# A helical minibinder against a Sarcina GNAT acetyltransferase

The binder covers a largely helical surface of a GNAT family acetyltransferase from an unclassified Sarcina. A hydrophobic stretch near the target's C-terminus adjoins a more polar, charged area, and helices 1 and 2 of the 91-residue binder lie against this surface. All structures and binding effects here are computed, not measured, and may be mistaken.

Target: MYMYIKKAEKKDLDVLANAAATCFPAAEAASKERIEGRLSVYPDYFWIGRDEFHELVCYAAGPVTKEGTLTDNMYADPSVHDPNGDWQMIFSLCTMPEYRHKGMAALLLQRVISQAEEAGRKGVVLACKEHMIPYYERFGFVNEGLSESKHGGATWYQMRLTFDEDYYLARMFQVSDNPDDNIQAIENAVWNLLC

Starting binder: SEALYDELEELKDIRHKLKQKHIIAKAAIKFTKAAIKEEKKNPDDEDSKKRIKKLKKLLKKLKKIKKALEEDIEEVEDEEAEVRAEIKKNQ

Each trial alters the template, the best design so far, and is compared with it. All changes are in the binder.

## Helix 1 and the surface around target Phe173

Trial 1 puts aspartate in place of Glu10, arginine in place of Phe31 and glutamine in place of Lys61. Predicted binding is improved, and all three are carried forward. Position 10 makes no steady contact before or after, and position 61, on helix 2, still touches target Val190. Arg31 keeps the ring's packing on target Leu169, Phe173 and Ile186 but gives up Val175 and Asn182. This trial alone cannot apportion the credit.

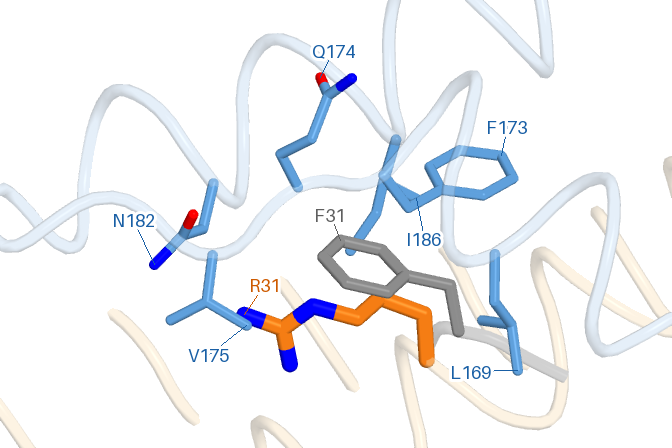
Arginine in place of Phe31 near target Leu169, Phe173 and Ile186, with the old side chain gray, the new one orange and target residues blue. In every panel, a dashed line is a polar contact in that particular model; the text goes by what most predictions agree on, which may be fewer bonds.

Trial 2, with phenylalanine in place of Arg31, is predicted to destabilize the complex. The ring regains target Val175 and Asn182, so broader packing does not account for the outcome. This reversal does suggest that arginine contributes to the earlier gain.

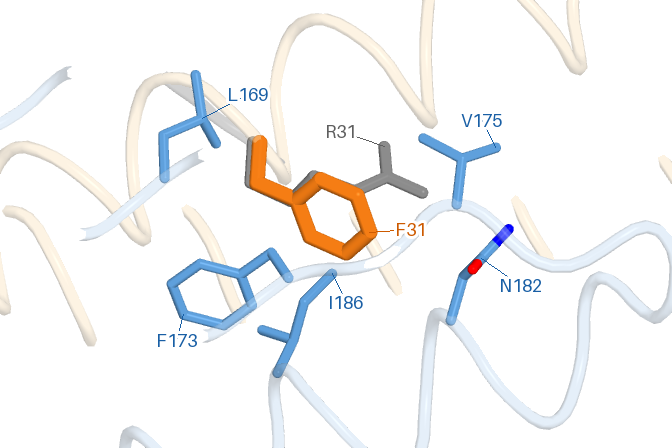
Phenylalanine in place of Arg31, with target Leu169, Phe173, Val175 and Asn182.

Trial 3 combines valine in place of Lys21, tryptophan in place of Ala27 and valine in place of Thr32. The result is a large predicted loss, with no reliable model of the complex. In the template, Lys21 hydrogen-bonds to the backbone of target Leu193 and Cys195, Ala27 nestles against Glu165, Tyr168, Leu169 and Phe173, and Thr32 grazes Ile186. Lost hydrogen bonds or crowding by tryptophan could each be responsible.

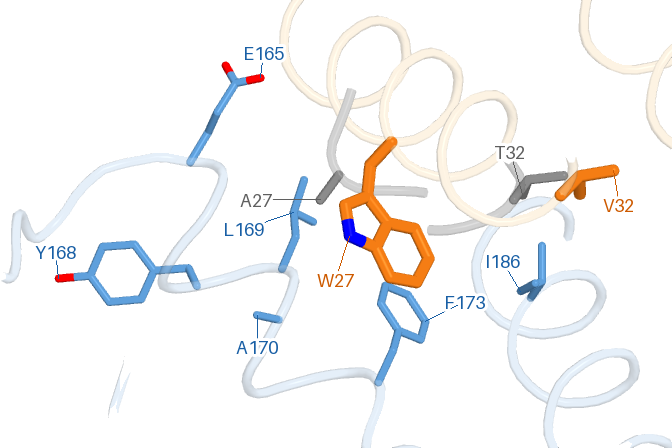
Tryptophan in place of Ala27 and valine in place of Thr32, with target Tyr168, Leu169, Phe173 and Ile186.

## Both helices and the target's C-terminal region

In trial 4, phenylalanine in place of Arg51 on helix 2 sharply reduces predicted binding. The ring keeps contact with target Pro179 and Ile183 and adds Asp180, an acidic neighbor that may favor a positive side chain. Farther away, binder Lys21 loses its hydrogen bond to target Leu193.

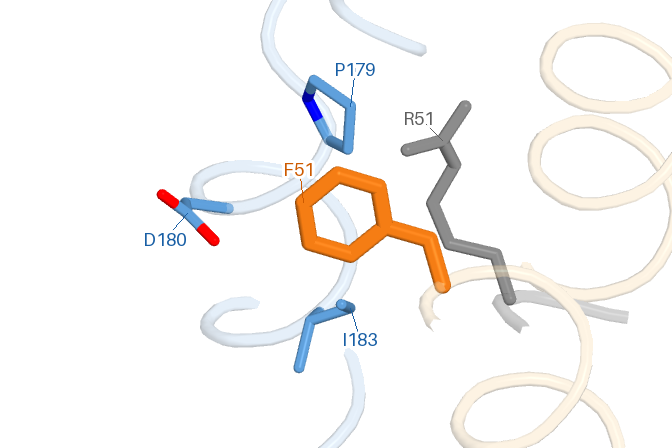
Phenylalanine in place of Arg51, with target Pro179, Asp180 and Ile183.

Trial 5 puts methionine in place of Arg31, and predicted affinity decreases. Methionine adds contacts with target Val175 and Asn182, just as phenylalanine does. Since both nonpolar residues trail arginine, the site may favor a long side chain with a polar tip.

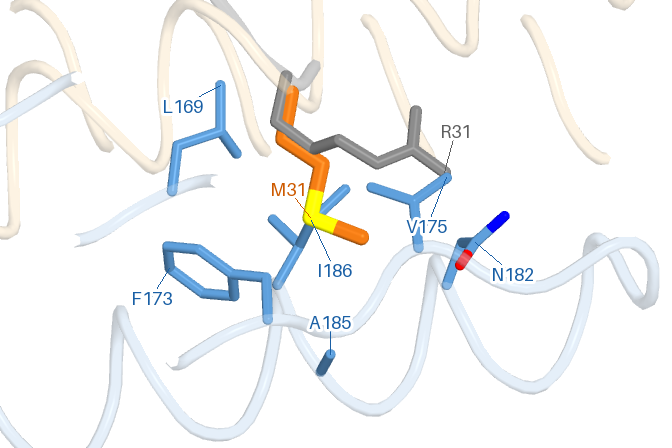
Methionine in place of Arg31, with target Leu169, Phe173, Val175 and Asn182.

Arginine in place of Leu55, in trial 6, is predicted to destabilize the complex severely, and the binder's placement becomes uncertain. The leucine rests on target Ile183, where a long, charged side chain is probably hard to accommodate.

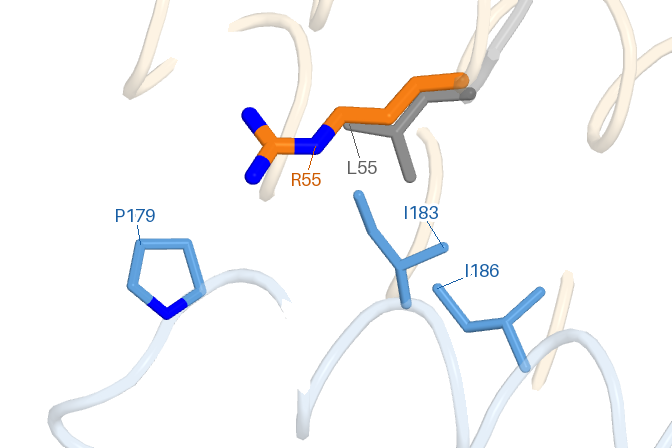
Arginine in place of Leu55, overlaid on the template's pose, with target Pro179, Ile183 and Ile186.

Trial 7, with tryptophan in place of Ile65 on helix 2, gives a predicted loss. Isoleucine touches target Leu193 and Leu194, whereas tryptophan reaches only Leu194. Binder Ile24 also loses contact with Leu193, as does the hydrogen bond from Lys21, suggesting that the bulky ring disturbs a site both helices share.

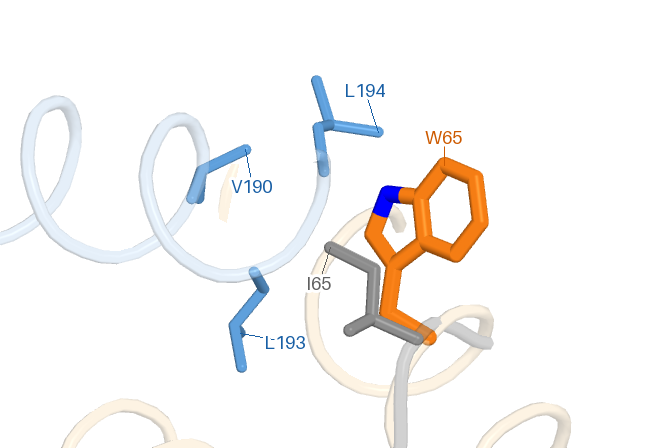
Tryptophan in place of Ile65, with target Val190, Leu193 and Leu194.

With methionine in place of Ala28 in trial 8, predicted binding is reduced. Alanine touches only target Phe173, while methionine also reaches Met172, Ala189, Val190 and Leu193. Binder Arg31, however, loses target Ile186, so the added bulk may displace neighboring packing.

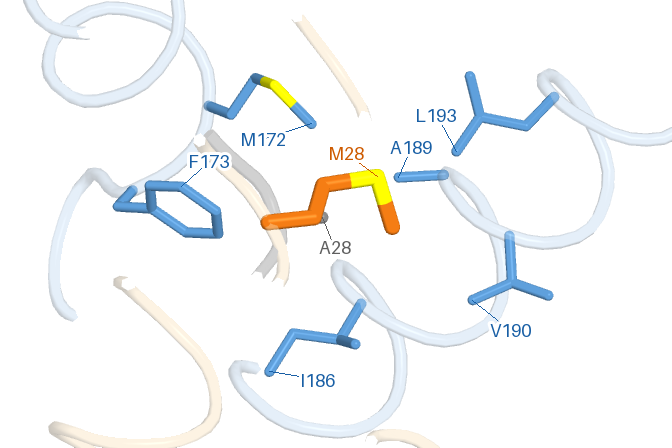
Methionine in place of Ala28, with target Met172, Phe173, Ala189, Val190 and Leu193.

Trial 9 puts glutamine in place of Leu58 on helix 2, leaving predicted binding essentially unchanged. Leucine lies against target Ile186 and Glu187. Glutamine retains the Ile186 contact and hydrogen-bonds to Glu187 and the Ile183 backbone, perhaps offsetting the loss of binder Lys54's salt bridge to Glu187. The template keeps leucine.

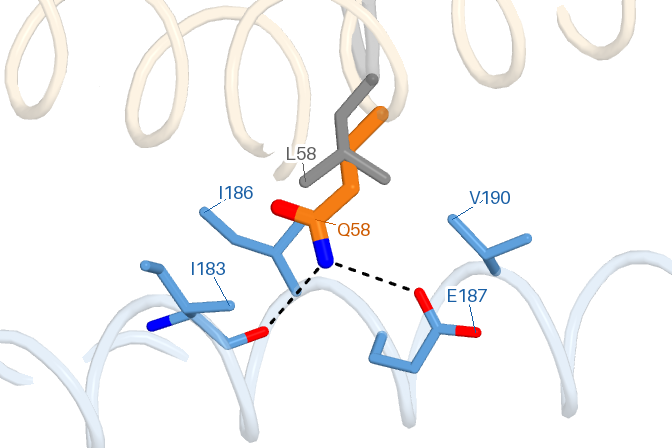
Glutamine in place of Leu58, with target Ile183, Ile186 and Glu187.

In trial 10, glycine in place of Ala27 brings a steep decrease in predicted affinity. Alanine fits among target Glu165, Tyr168, Leu169 and Phe173, whereas glycine loses Tyr168 and only brushes the others. Removing the methyl group probably leaves a gap, and glycine also tends to weaken helices.

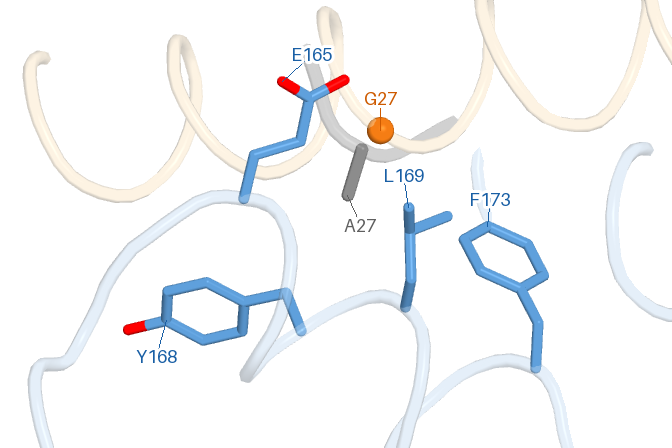
Glycine in place of Ala27, with target Glu165, Tyr168, Leu169 and Phe173.

## Polar and nonpolar contacts along the interface

Trial 11, with glutamine in place of Lys12 on helix 1, has no appreciable effect on predicted binding. Lysine only skims target Asn84 in this template and glutamine finds no lasting partner, so little seems to be at stake. Lysine stays.

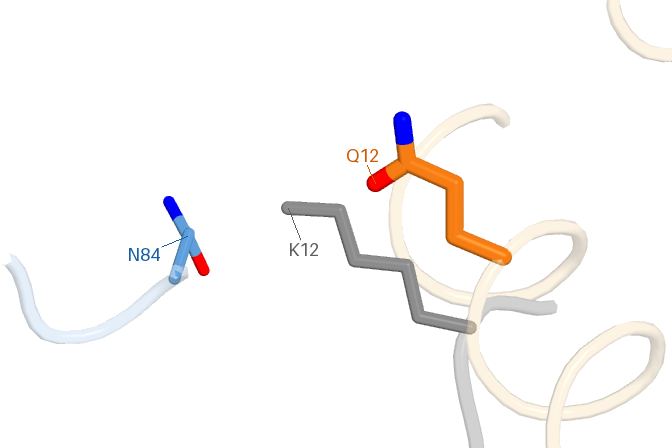
Glutamine in place of Lys12, with target Asn84.

Glycine in place of Leu58, in trial 12, produces a large predicted loss. Packing on target Ile186 and Glu187 gives way to faint contact with Ile186 and Val190, and binder Arg31 also loses Ile186. Because glutamine is tolerated, the position seems to need bulk and helix support more than strict hydrophobicity.

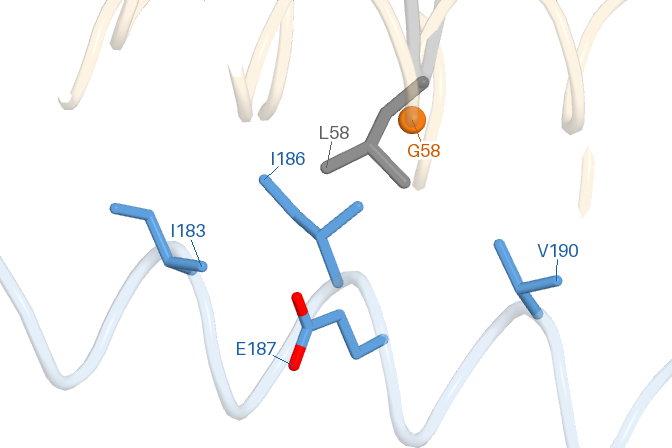
Glycine in place of Leu58, with target Ile186, Glu187 and Val190.

Trial 13 puts arginine in place of Gln20 on helix 1 and is predicted to stabilize the complex. Glutamine hydrogen-bonds to target Glu117 and Tyr168, while arginine lies along Glu117 and forms a salt bridge with Glu118. Its reach and positive charge plausibly suit this acidic pair. Arg20 joins the template.

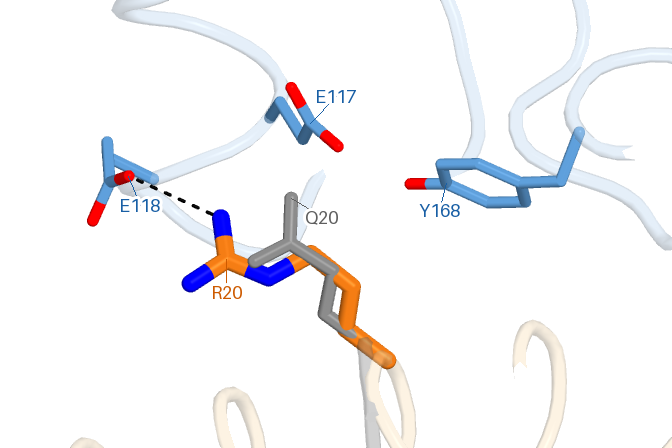
Arginine in place of Gln20, with target Glu117, Glu118 and Tyr168.

Trial 14 combines valine in place of Ile23, phenylalanine in place of Ile24 and lysine in place of Leu62. Predicted binding is greatly reduced, and no dependable pose emerges. In the template, Ile23 touches target Asp164 and Tyr168, Ile24 sits among Tyr168, Met172 and Leu193, and Leu62 covers Val190. The changes shrink one hydrophobic side chain, enlarge another and make the third charged, but their effects cannot be separated.

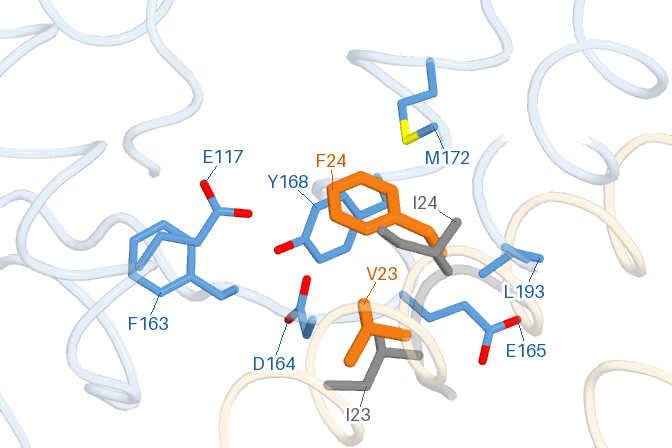
Valine in place of Ile23 and phenylalanine in place of Ile24, overlaid on the template's pose, with target Asp164, Tyr168, Met172 and Leu193.

With arginine in place of Lys30 in trial 15, predicted affinity is about the same. Packing on target Leu169 is exchanged for salt bridges with Glu165 and Asp166, while binder Ala27 loses target Tyr168. These effects may cancel, and the template keeps lysine.

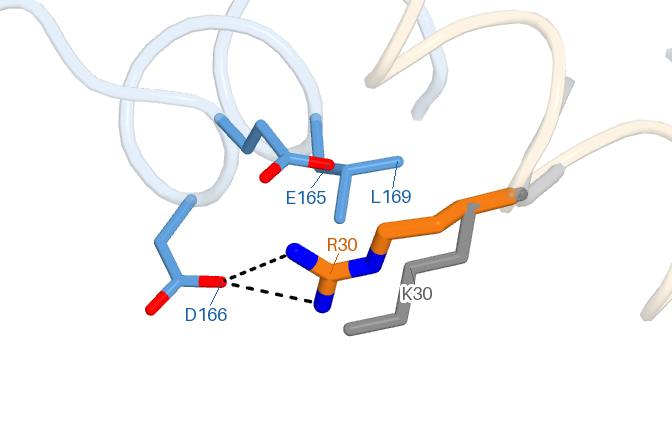
Arginine in place of Lys30, with target Glu165, Asp166 and Leu169.

Trial 16, with methionine in place of Lys17 on helix 1, yields a predicted gain. Lysine has no steady partner, but methionine packs against target Gln110. Binder Asp10 also gains a hydrogen bond to target Tyr2 and a salt bridge with Arg111, while binder Arg20 leaves target Glu117. The benefit may therefore come partly from a repositioned helix. Met17 is carried forward.

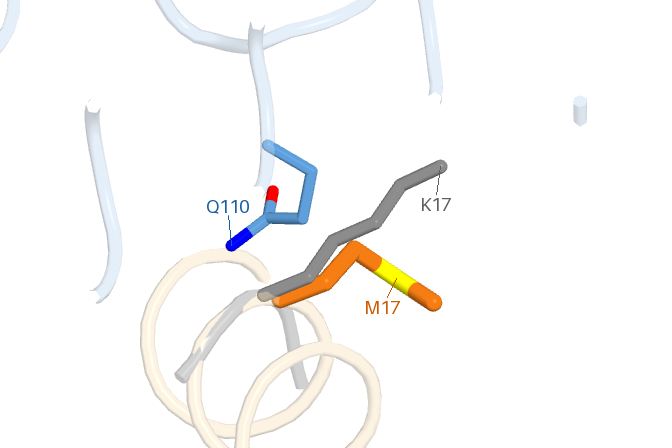
Methionine in place of Lys17, with target Gln110.

In trial 17, isoleucine in place of Leu55 leaves predicted binding effectively unchanged. Both residues rest on target Ile183, consistent with a site that accepts similarly sized aliphatic groups. Leucine is retained.

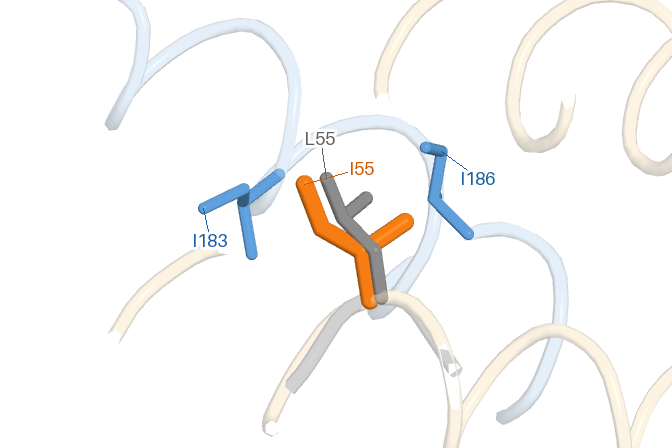
Isoleucine in place of Leu55, with target Ile183 and Ile186.

## What the target wants from a binder

The best design comes from trial 16 and carries Asp10, Met17, Arg20, Arg31 and Gln61. Its predicted binding is much improved over the start, and its interface is modelled with confidence.

Final binder: SEALYDELEDLKDIRHMLKRKHIIAKAAIKRTKAAIKEEKKNPDDEDSKKRIKKLKKLLKQLKKIKKALEEDIEEVEDEEAEVRAEIKKNQ

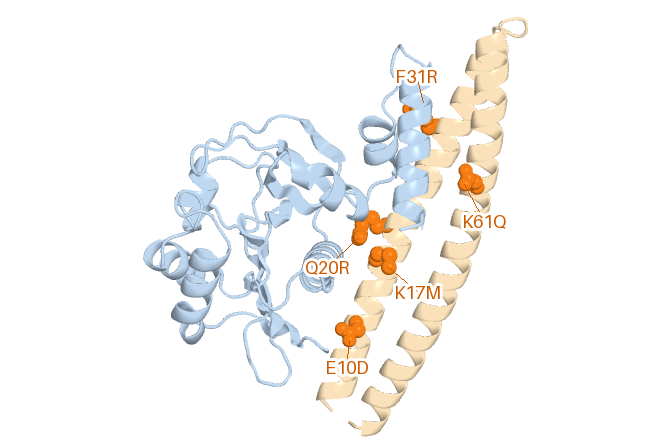
The final complex, with the target pale blue, the binder pale orange and side chains that differ from the start as orange spheres.

The predictions favor a close-fitting, mostly aliphatic center. Alanines at binder positions 27 and 28 suit target Phe173, with Ile24 alongside on Tyr168, Met172 and Leu193. On helix 2, they favor leucine or isoleucine at 55 against target Ile183, leucine or glutamine at 58 against Ile186, and isoleucine at 65 against Leu193 and Leu194. Binder Ile23 and Leu62 extend this packing but are not tested singly.

Around that center, the predictions favor arginine at binder positions 20, 31 and 51 and methionine at 17. In the final model, Arg31 both packs on target Leu169 and Phe173 and hydrogen-bonds to their backbone, which neither nonpolar replacement can do. Arg20 now hydrogen-bonds to target Gln110 and the Phe139 backbone, so its value may not depend on the Glu118 salt bridge. Binder Lys21 holds the backbone of target Leu193 and Cys195, while positions 12 and 30 tolerate the similar residues tried.

The predictions disfavor glycine at binder positions 27 and 58, added bulk at 28 and 65, arginine at 55, and nonpolar replacements for Arg31 or Arg51, even when these touch more of the target.